User: How does this starting minibinder sit on its target, a putative acyl-CoA thioester hydrolase from Burkholderiales?

Target: MTNHDTALELTDIVFPEHANHYGTLFGGNALLLMSKAAFLAARTFAGSDVVMARCGDARFLAPVPVGSVLRLRAWVSRVGRSSLTVRVDGTAQQPGREPRPVLESLFEMVAVDGKGRPARIPGADTHRASDENTESNAKEPA

Starting design: MSETARKLKAHLEEQGLTDIEIADTPDMQAAVARYRGRTYVFYFGDAKTEDDLEEIKATVKMVLQ

Co-folded model of the target and the binder:
């Protein structure tokens, strides 16, 4: 079950000018939209500006035809002191058809201050469960 | 704020979305709004014509069902 309290859904329509010769969305454009969704989810969560530190594990599960409504669901899945992991899942729906999964990715974001330096995310220290966890031999998470 | 953004914002208000904020910069062209406890983002950076805008408006109705 995903954390819906931090979820954000970005909607876009696949217009012809963003498609390849076969009439489906270019993977690069899909990745750009996923990164925009992740950025907005992270900024909303942190309450400050953010920068992308890493884009990882992008998966293109199925082609996305022109005319599809692309829905990207983005949410924060991990909170560090100044860092966030944002998961993005995408579904595509043609009119009159069922939505289907088409995209997945993870983004590592860093909250920053006005000088672009890492800034503490409010409440981050209260989410360091590894130090307060009952297991005695567990590694401290990042 | 662009005319596309103004028209989209007005449409979102008509559909019952609240807390509507427009990001209209070269790097981000999107309307951010709340509906029934969820945050929705409608990207308009790919819309080049009035017909594209009308498709976005119709998509808002479909997405909110």
């Amino acid at each position: 079950m995903t954390n819906h309290d931090t979820a954000l859904e970005l909607t876009d329509i696949v217009f012809p000018e963003h498609a390849n010769h076969y009439g489906t969305l270019f993977g690069g454009n899909a990745l750009l939209l996923m990164s925009k969704a992740a950025f907005l989810a992270a900024r909303t969560f942190a309450g400050s500006d953010v920068v992308m530190a890493r884009c990882g594990d992008a998966r293109f599960l199925a082609p996305v035809p022109v005319g599809s409504v692309l829905r990207l669901r983005a949410w924060v899945s991990r909170v560090g002191r100044s860092s966030l992991t944002v998961r993005v899942d995408g579904t595509a729906q043609q009119p009159g058809r069922e939505p289907r999964p088409v995209l997945e990715s993870l983004f590592e974001m860093v909250a920053v201050d006005g000088k672009g330096r890492p800034a503490r995310i409010p409440g981050a220290d209260t989410h360091r469960a590894s130090d307060e966890n009952t297991e005695s031999n567990a590694k401290e998470p990042a | 704020m662009s005319e596309t953004a103004r028209k989209l914002k007005a449409h979102l208000e008509e559909q019952g979305l609240t807390d509507i904020e427009i990001a209209d910069t070269p790097d981000m062209q999107a309307a951010v709004a709340r509906y029934r406890g969820r945050t929705y983002v409608f990207y308009f950076g790919d819309a080049k014509t009035e017909d594209d805008l009308e498709e976005i408006k119709a998509t808002v109705k479909m997405v909110l069902q």

Advisor: It has no reliable placement, so its residues have no contacts to assign. All structures and binding outcomes here are computed predictions, not measurements. Each variant is compared with the working design, meaning the best so far, initially this sequence.

User: Does V to L at position 41, in the binder's third strand, compromise binding?

Advisor: Yes, it is predicted to compromise it. Leucine is a little longer than valine, but the pose remains uncertain, so no contact explains the loss.

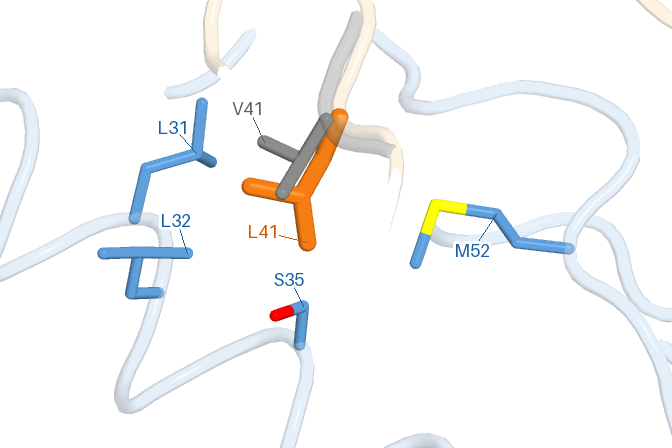
V to L at position 41 with target L31, L32, S35 and M52, the old binder overlaid on the new pose (old side chain gray, new orange, target residues blue). Only one of the repeated predictions is pictured each time, with dashes for its possible hydrogen bonds; the discussion ignores those that don't recur across predictions.

User: With A to M at position 47, in a loop, and I to T at position 56, in the second helix, would the binder lose grip?

Advisor: Yes, its predicted grip would loosen. There is still no dependable pose, and the effects of the two substitutions cannot be separated.

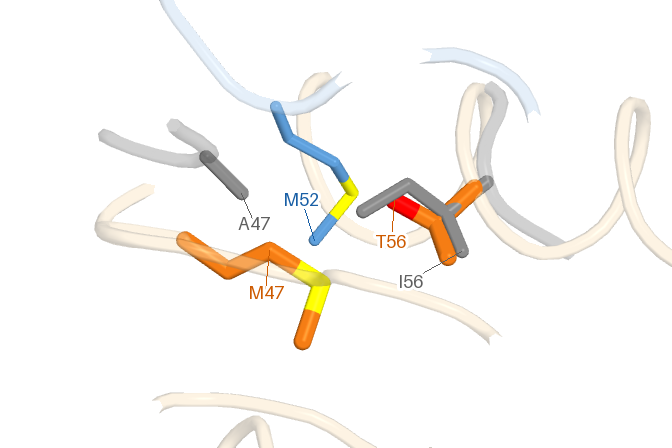
A to M at position 47 and I to T at position 56 with target M52, the old binder overlaid on the new pose.

User: Will A to V at position 47, with T to V at position 59 in the second helix, let the binder engage more strongly?

Advisor: No, less strongly, as modelled. Both add hydrophobic character, but the placement is too uncertain to suggest a cause.

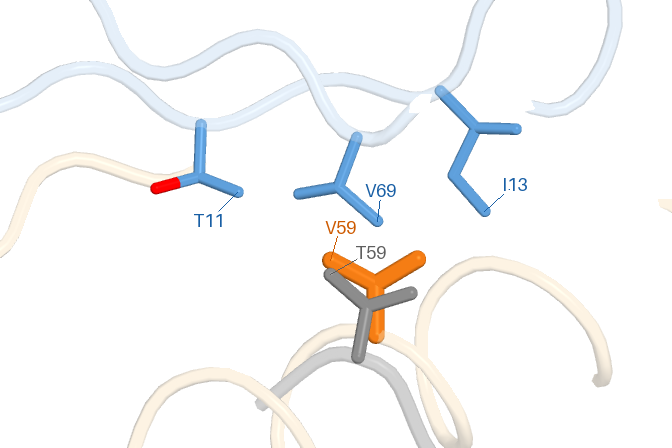
T to V at position 59 with target T11, I13 and V69.

User: Does E to H at position 55, also in that helix, compromise binding?

Advisor: Yes, computed binding is weaker. A negative charge is removed, but without a settled pose its role is unclear.

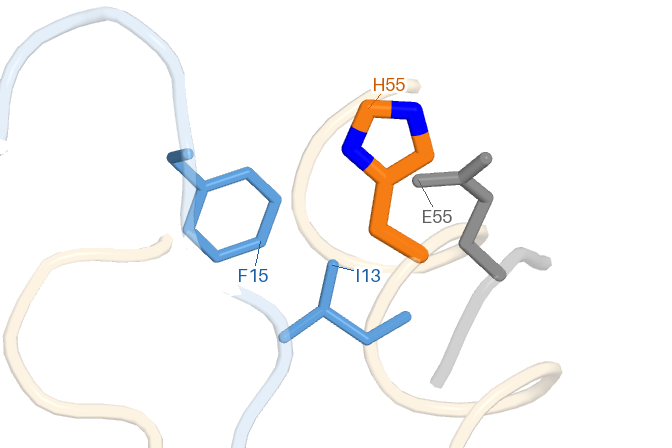
E to H at position 55 with target I13 and F15.

User: Would D to I at position 27, in a loop, cost the binder grip?

Advisor: Yes, its grip is expected to loosen. Again no trustworthy pose explains why, and the starting sequence remains the working design.

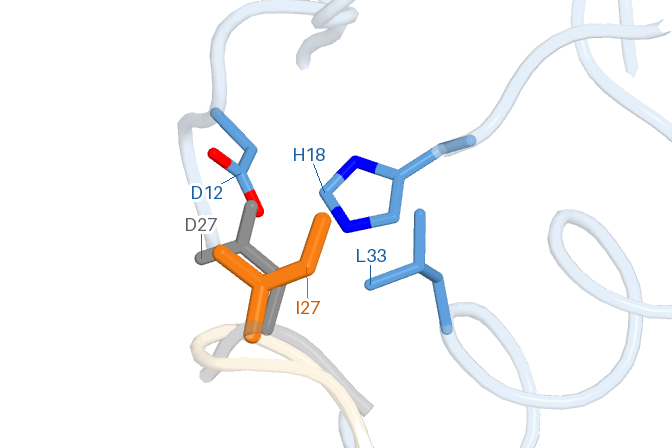
D to I at position 27 with target D12, H18 and L33, the old binder overlaid on the new pose.

User: Will D to G at position 46, in a loop, plus I to L at position 56 strengthen engagement?

Advisor: Yes, predicted engagement is far stronger, and this becomes the working design. A defined pose appears, with binder L56 against target I13 and binder G46 grazing target F15, E17 and H18. Leucine may fit that hydrophobic surface better, and glycine may ease the loop, but this variant isolates neither.

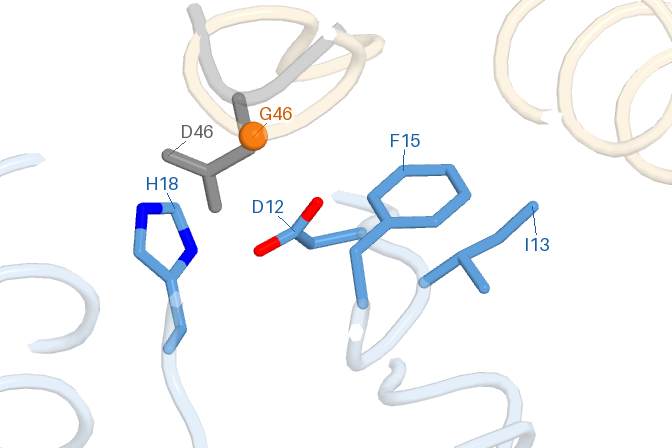
D to G at position 46 with target D12, I13, F15 and H18.

User: Binder M28, in the second strand, rests on target K36, F39 and L40, while binder Y40, in the third, brushes target E9. Does M to I at position 28 with Y to R at position 40 compromise binding?

Advisor: No, it roughly matches the working design in the prediction, and is not kept. Binder I28 retains the same partners, and R40 forms a salt bridge with target E9. Hydrogen bonds also appear between the backbones of binder T39 and target E9, and from binder Y43 to target K36. Added polar contacts need not bring a net gain.

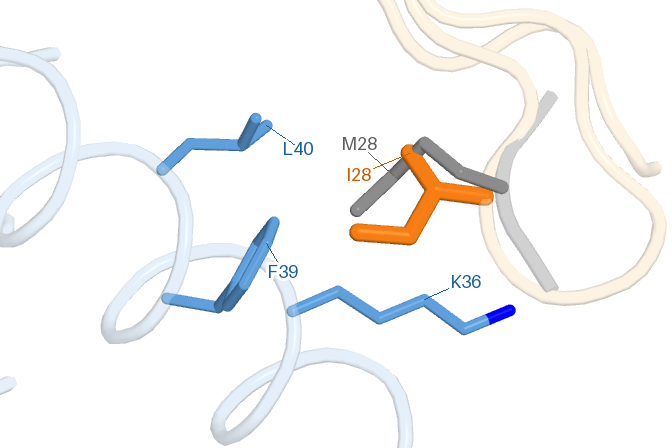
M to I at position 28 with target K36, F39 and L40.

User: Binder R34, also in the second strand, has no lasting target contact. Would M to V at position 28 with R to Q at position 34 loosen the grip?

Advisor: Yes, the modelled grip would loosen greatly, and the pose becomes uncertain. Valine may be too short to cover the patch that methionine and isoleucine both reach, though losing the arginine could also matter.

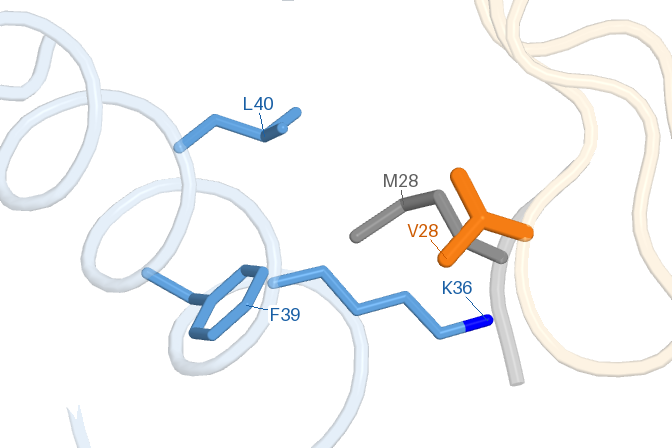
M to V at position 28 with target K36, F39 and L40.

User: Binder D52, in the second helix, lies against target F15. Will D to Q at position 52 let the binder engage more strongly?

Advisor: Yes, more strongly by prediction, so it is carried forward. Binder Q52 still meets target F15, while binder A47 eases off that ring and binder T39 gains a backbone hydrogen bond with target E9. A neutral amide plausibly suits this aromatic surface, near the target's acidic E17, better than a carboxylate.

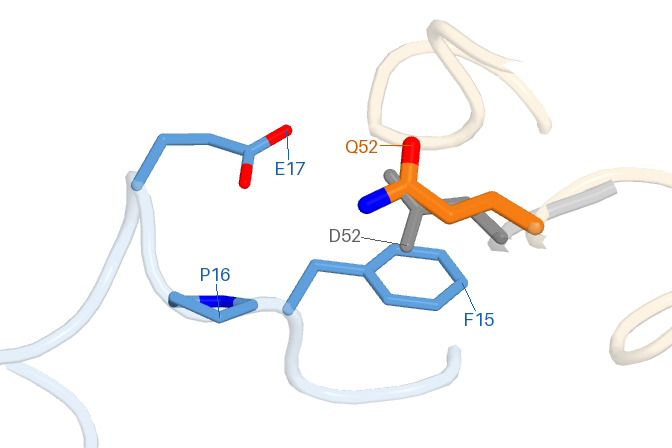
D to Q at position 52 with target F15, P16 and E17.

User: Binder V32, in the second strand, sits against target L40. Does V to F at position 32 compromise binding?

Advisor: Yes, predicted binding falls sharply. Binder F32 still meets target L40 and binder E55 reaches target F15, but binder T39 loses its contact with target L8 and its backbone bond to E9. The bulky ring may wedge the paired strands apart.

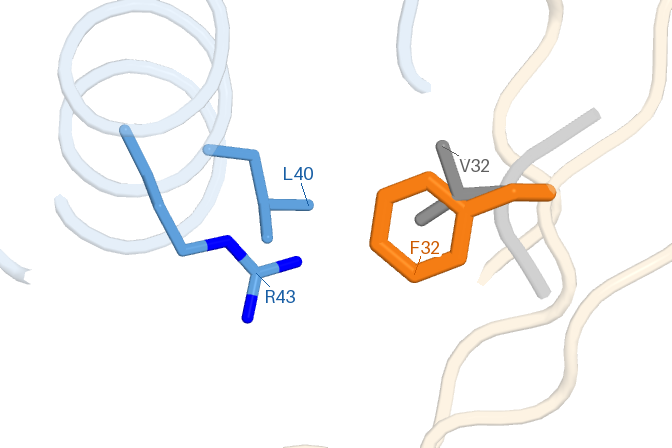
V to F at position 32 with target L40 and R43.

User: Binder G46 only skims target F15, E17 and H18. With G to Q at position 46, would the binder lose grip?

Advisor: Yes, its computed grip would be far looser. Binder Q46 hydrogen-bonds to target D12 and H18 and leans on the latter, while binder Q52 bonds to target E17. These contacts do not explain the drop, though accommodating a long side chain might strain the loop.

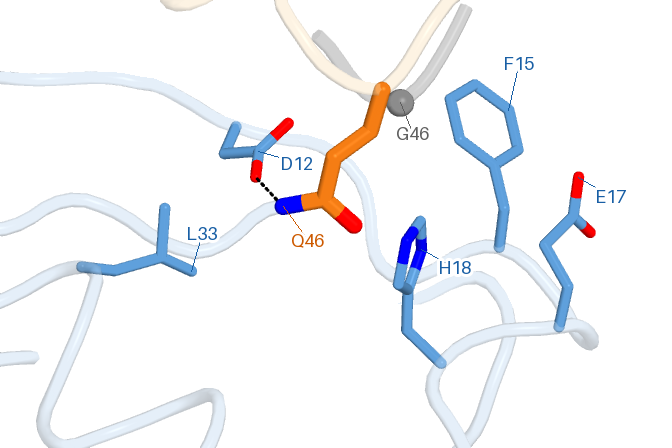
G to Q at position 46 with target D12, F15, E17, H18 and L33.

User: Binder Y40 lightly touches target E9, and binder Q52 rests on target F15. Will Y to H at position 40 with Q to D at position 52 strengthen engagement?

Advisor: No, predicted engagement is weaker. Both new residues keep those contacts, binder A47 settles on target F15, and binder K48 forms a salt bridge with target E17. The loss fits the earlier preference for glutamine at position 52, although histidine may contribute.

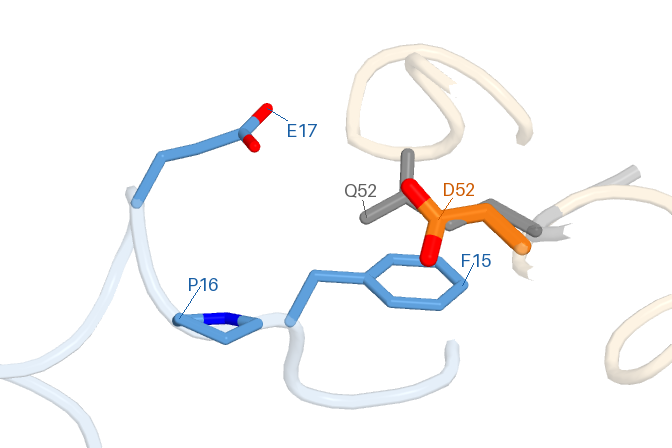
Q to D at position 52 with target F15, P16 and E17.

User: Binder Y43, in the third strand, pairs its backbone with target T11 and lies against D12, L33 and K36. Does Y to N at position 43 compromise binding?

Advisor: No, it is a predicted improvement and joins the working design. Binder N43 keeps the backbone pairing and the contact with target D12, to which it now hydrogen-bonds. Binder Y40 settles against target E9, while binder D27 loses a backbone hydrogen bond to target K36. A compact hydrogen-bond donor may suit this acidic strand edge better than a large ring.

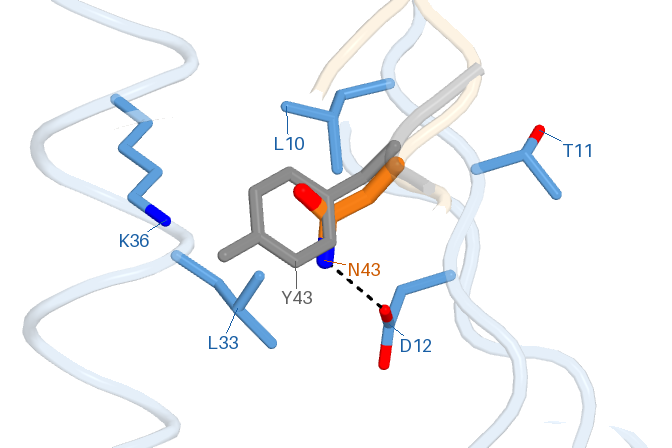
Y to N at position 43 with target L10, T11, D12, L33 and K36.

User: Binder V32 and L56 contact target L40 and I13, respectively. Would V to A at position 32 with L to Y at position 56 cost grip?

Advisor: Yes, a great deal, as modelled. Binder A32 has no steady contact, and binder M28 leaves target K36. Binder Y56 lies against target D12 and I13 and hydrogen-bonds to the T11 backbone, while binder N43 reaches target L10. Alanine may be too small, tyrosine too large, or both.

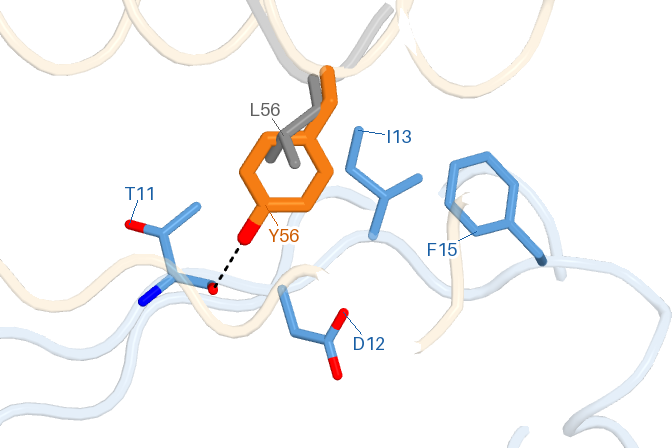
L to Y at position 56 with target T11, D12, I13 and F15.

User: Will V to R at position 32 and Q to E at position 52, replacing the residues against target L40 and F15, let the binder engage more strongly?

Advisor: No, far less strongly in the prediction. Binder R32 loses target L40 and only grazes T44. Binder E52 stays on target F15 but brings its negative charge close to E17. Lost hydrophobic contact and charge repulsion are both plausible causes.

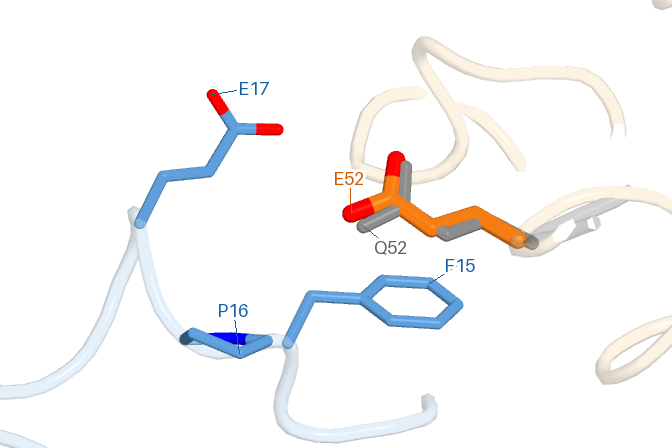
Q to E at position 52 with target F15, P16 and E17.

User: Binder A23, in the first strand, has no steady contact, and binder A47 just brushes target F15. Does A to I at position 23 with A to V at position 47 compromise binding?

Advisor: No, computed binding improves, and both are kept. Binder I23 lightly touches target L40 and R43, and binder V47 sits against target F15, although binder Y40 eases off target E9. Extra hydrophobic contact from either substitution may help. V47 also appeared in an earlier, weaker variant, so any benefit may depend on the surrounding sequence and pose.

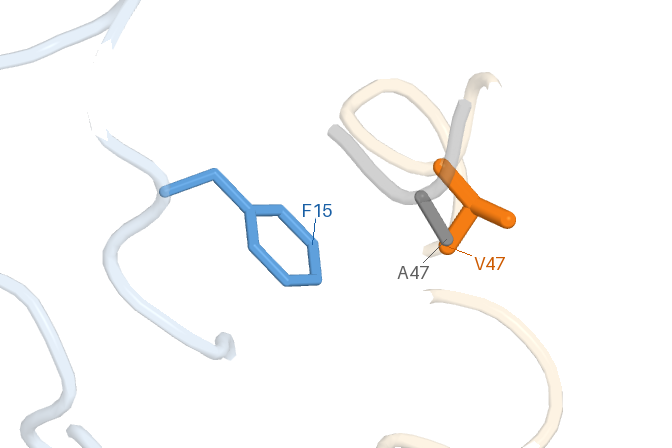
A to V at position 47 with target F15.

User: Binder G46 still grazes target F15, E17 and H18. Would G to D at position 46 loosen the grip?

Advisor: No, the predicted grip stays about the same, and glycine is retained. Binder D46 rests against target F15 and H18 and hydrogen-bonds to H18, perhaps offset by repulsion from target D12. This hints that L56 drove the earlier joint gain, though the background has since changed.

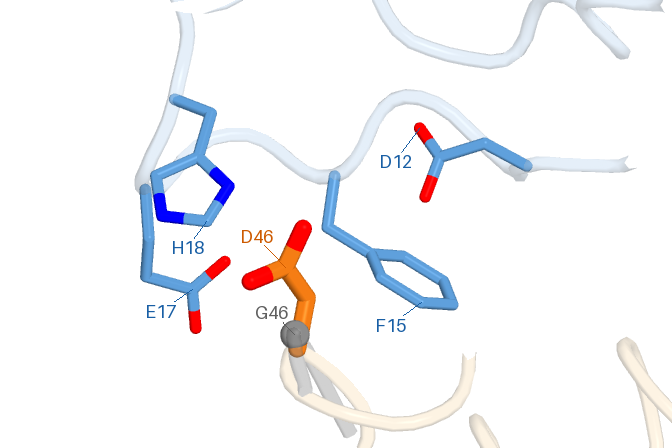
G to D at position 46 with target D12, F15, E17 and H18.

User: Binder R38, in the third strand, makes no lasting target contact. Will R to K at position 38 let the binder engage more strongly?

Advisor: No, about as strongly, as modelled, so arginine stays. Lysine keeps the charge and likewise has no steady partner, which probably explains the indifference.

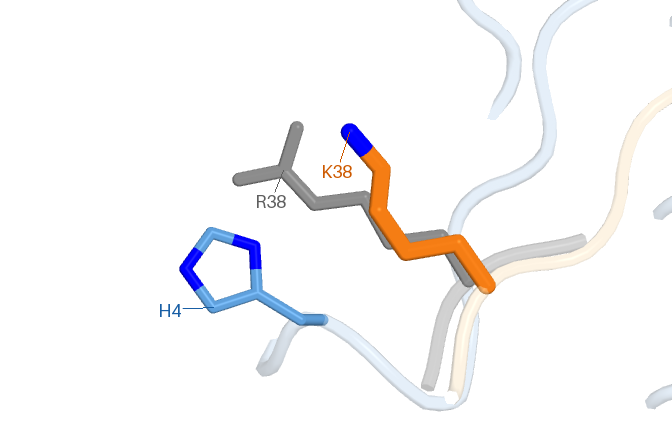
R to K at position 38 with target H4.

User: Which design ranks best overall, and what does this target want from a binder?

Advisor: The best design is: MSETARKLKAHLEEQGLTDIEIIDTPDMQAAVARYRGRTYVFNFGGVKTEDQLEELKATVKMVLQ

It differs from the start at I23, N43, G46, V47, Q52 and L56, and is predicted to bind far better, with a confidently modelled interface.

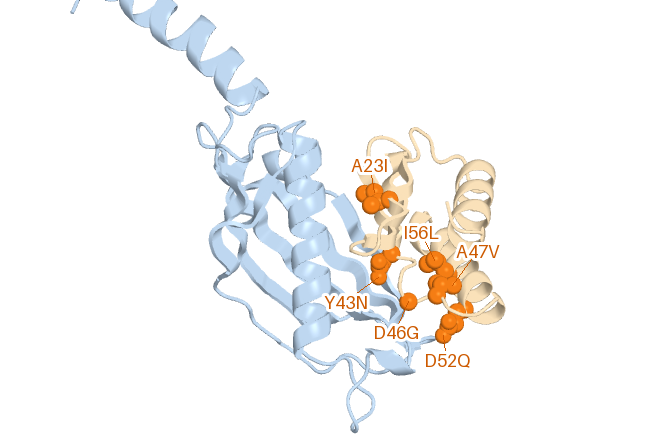
The whole final complex, with the target pale blue, the binder pale orange and side chains that differ from the start as orange spheres.

The predictions favor a binder that pairs with the target's strand edge, joining the backbones of binder T39, V41 and N43 to target E9 and T11. Binder V41 also covers target L8, L10 and L40, and a small amide at position 43 suits target D12.

On one flank, they favor methionine or possibly isoleucine at binder position 28, against target K36, F39 and L40, and a compact valine at position 32, while binder E21 forms a salt bridge with target R43. On the other, they favor leucine at position 56 against target I13, with valine at 47 and neutral glutamine at 52 around target F15. Binder T59, M62 and V63 extend that face to target V69 and R71.

They disfavor phenylalanine at binder position 32, glutamine at 46 and negative charge at 52. Alanine or arginine at 32, valine at 28 and threonine or tyrosine at 56 are also suspect, though each appears only alongside another substitution. Overall, the predictions favor side chains that fit closely and preserve the strand pairing over those that merely add polar contacts.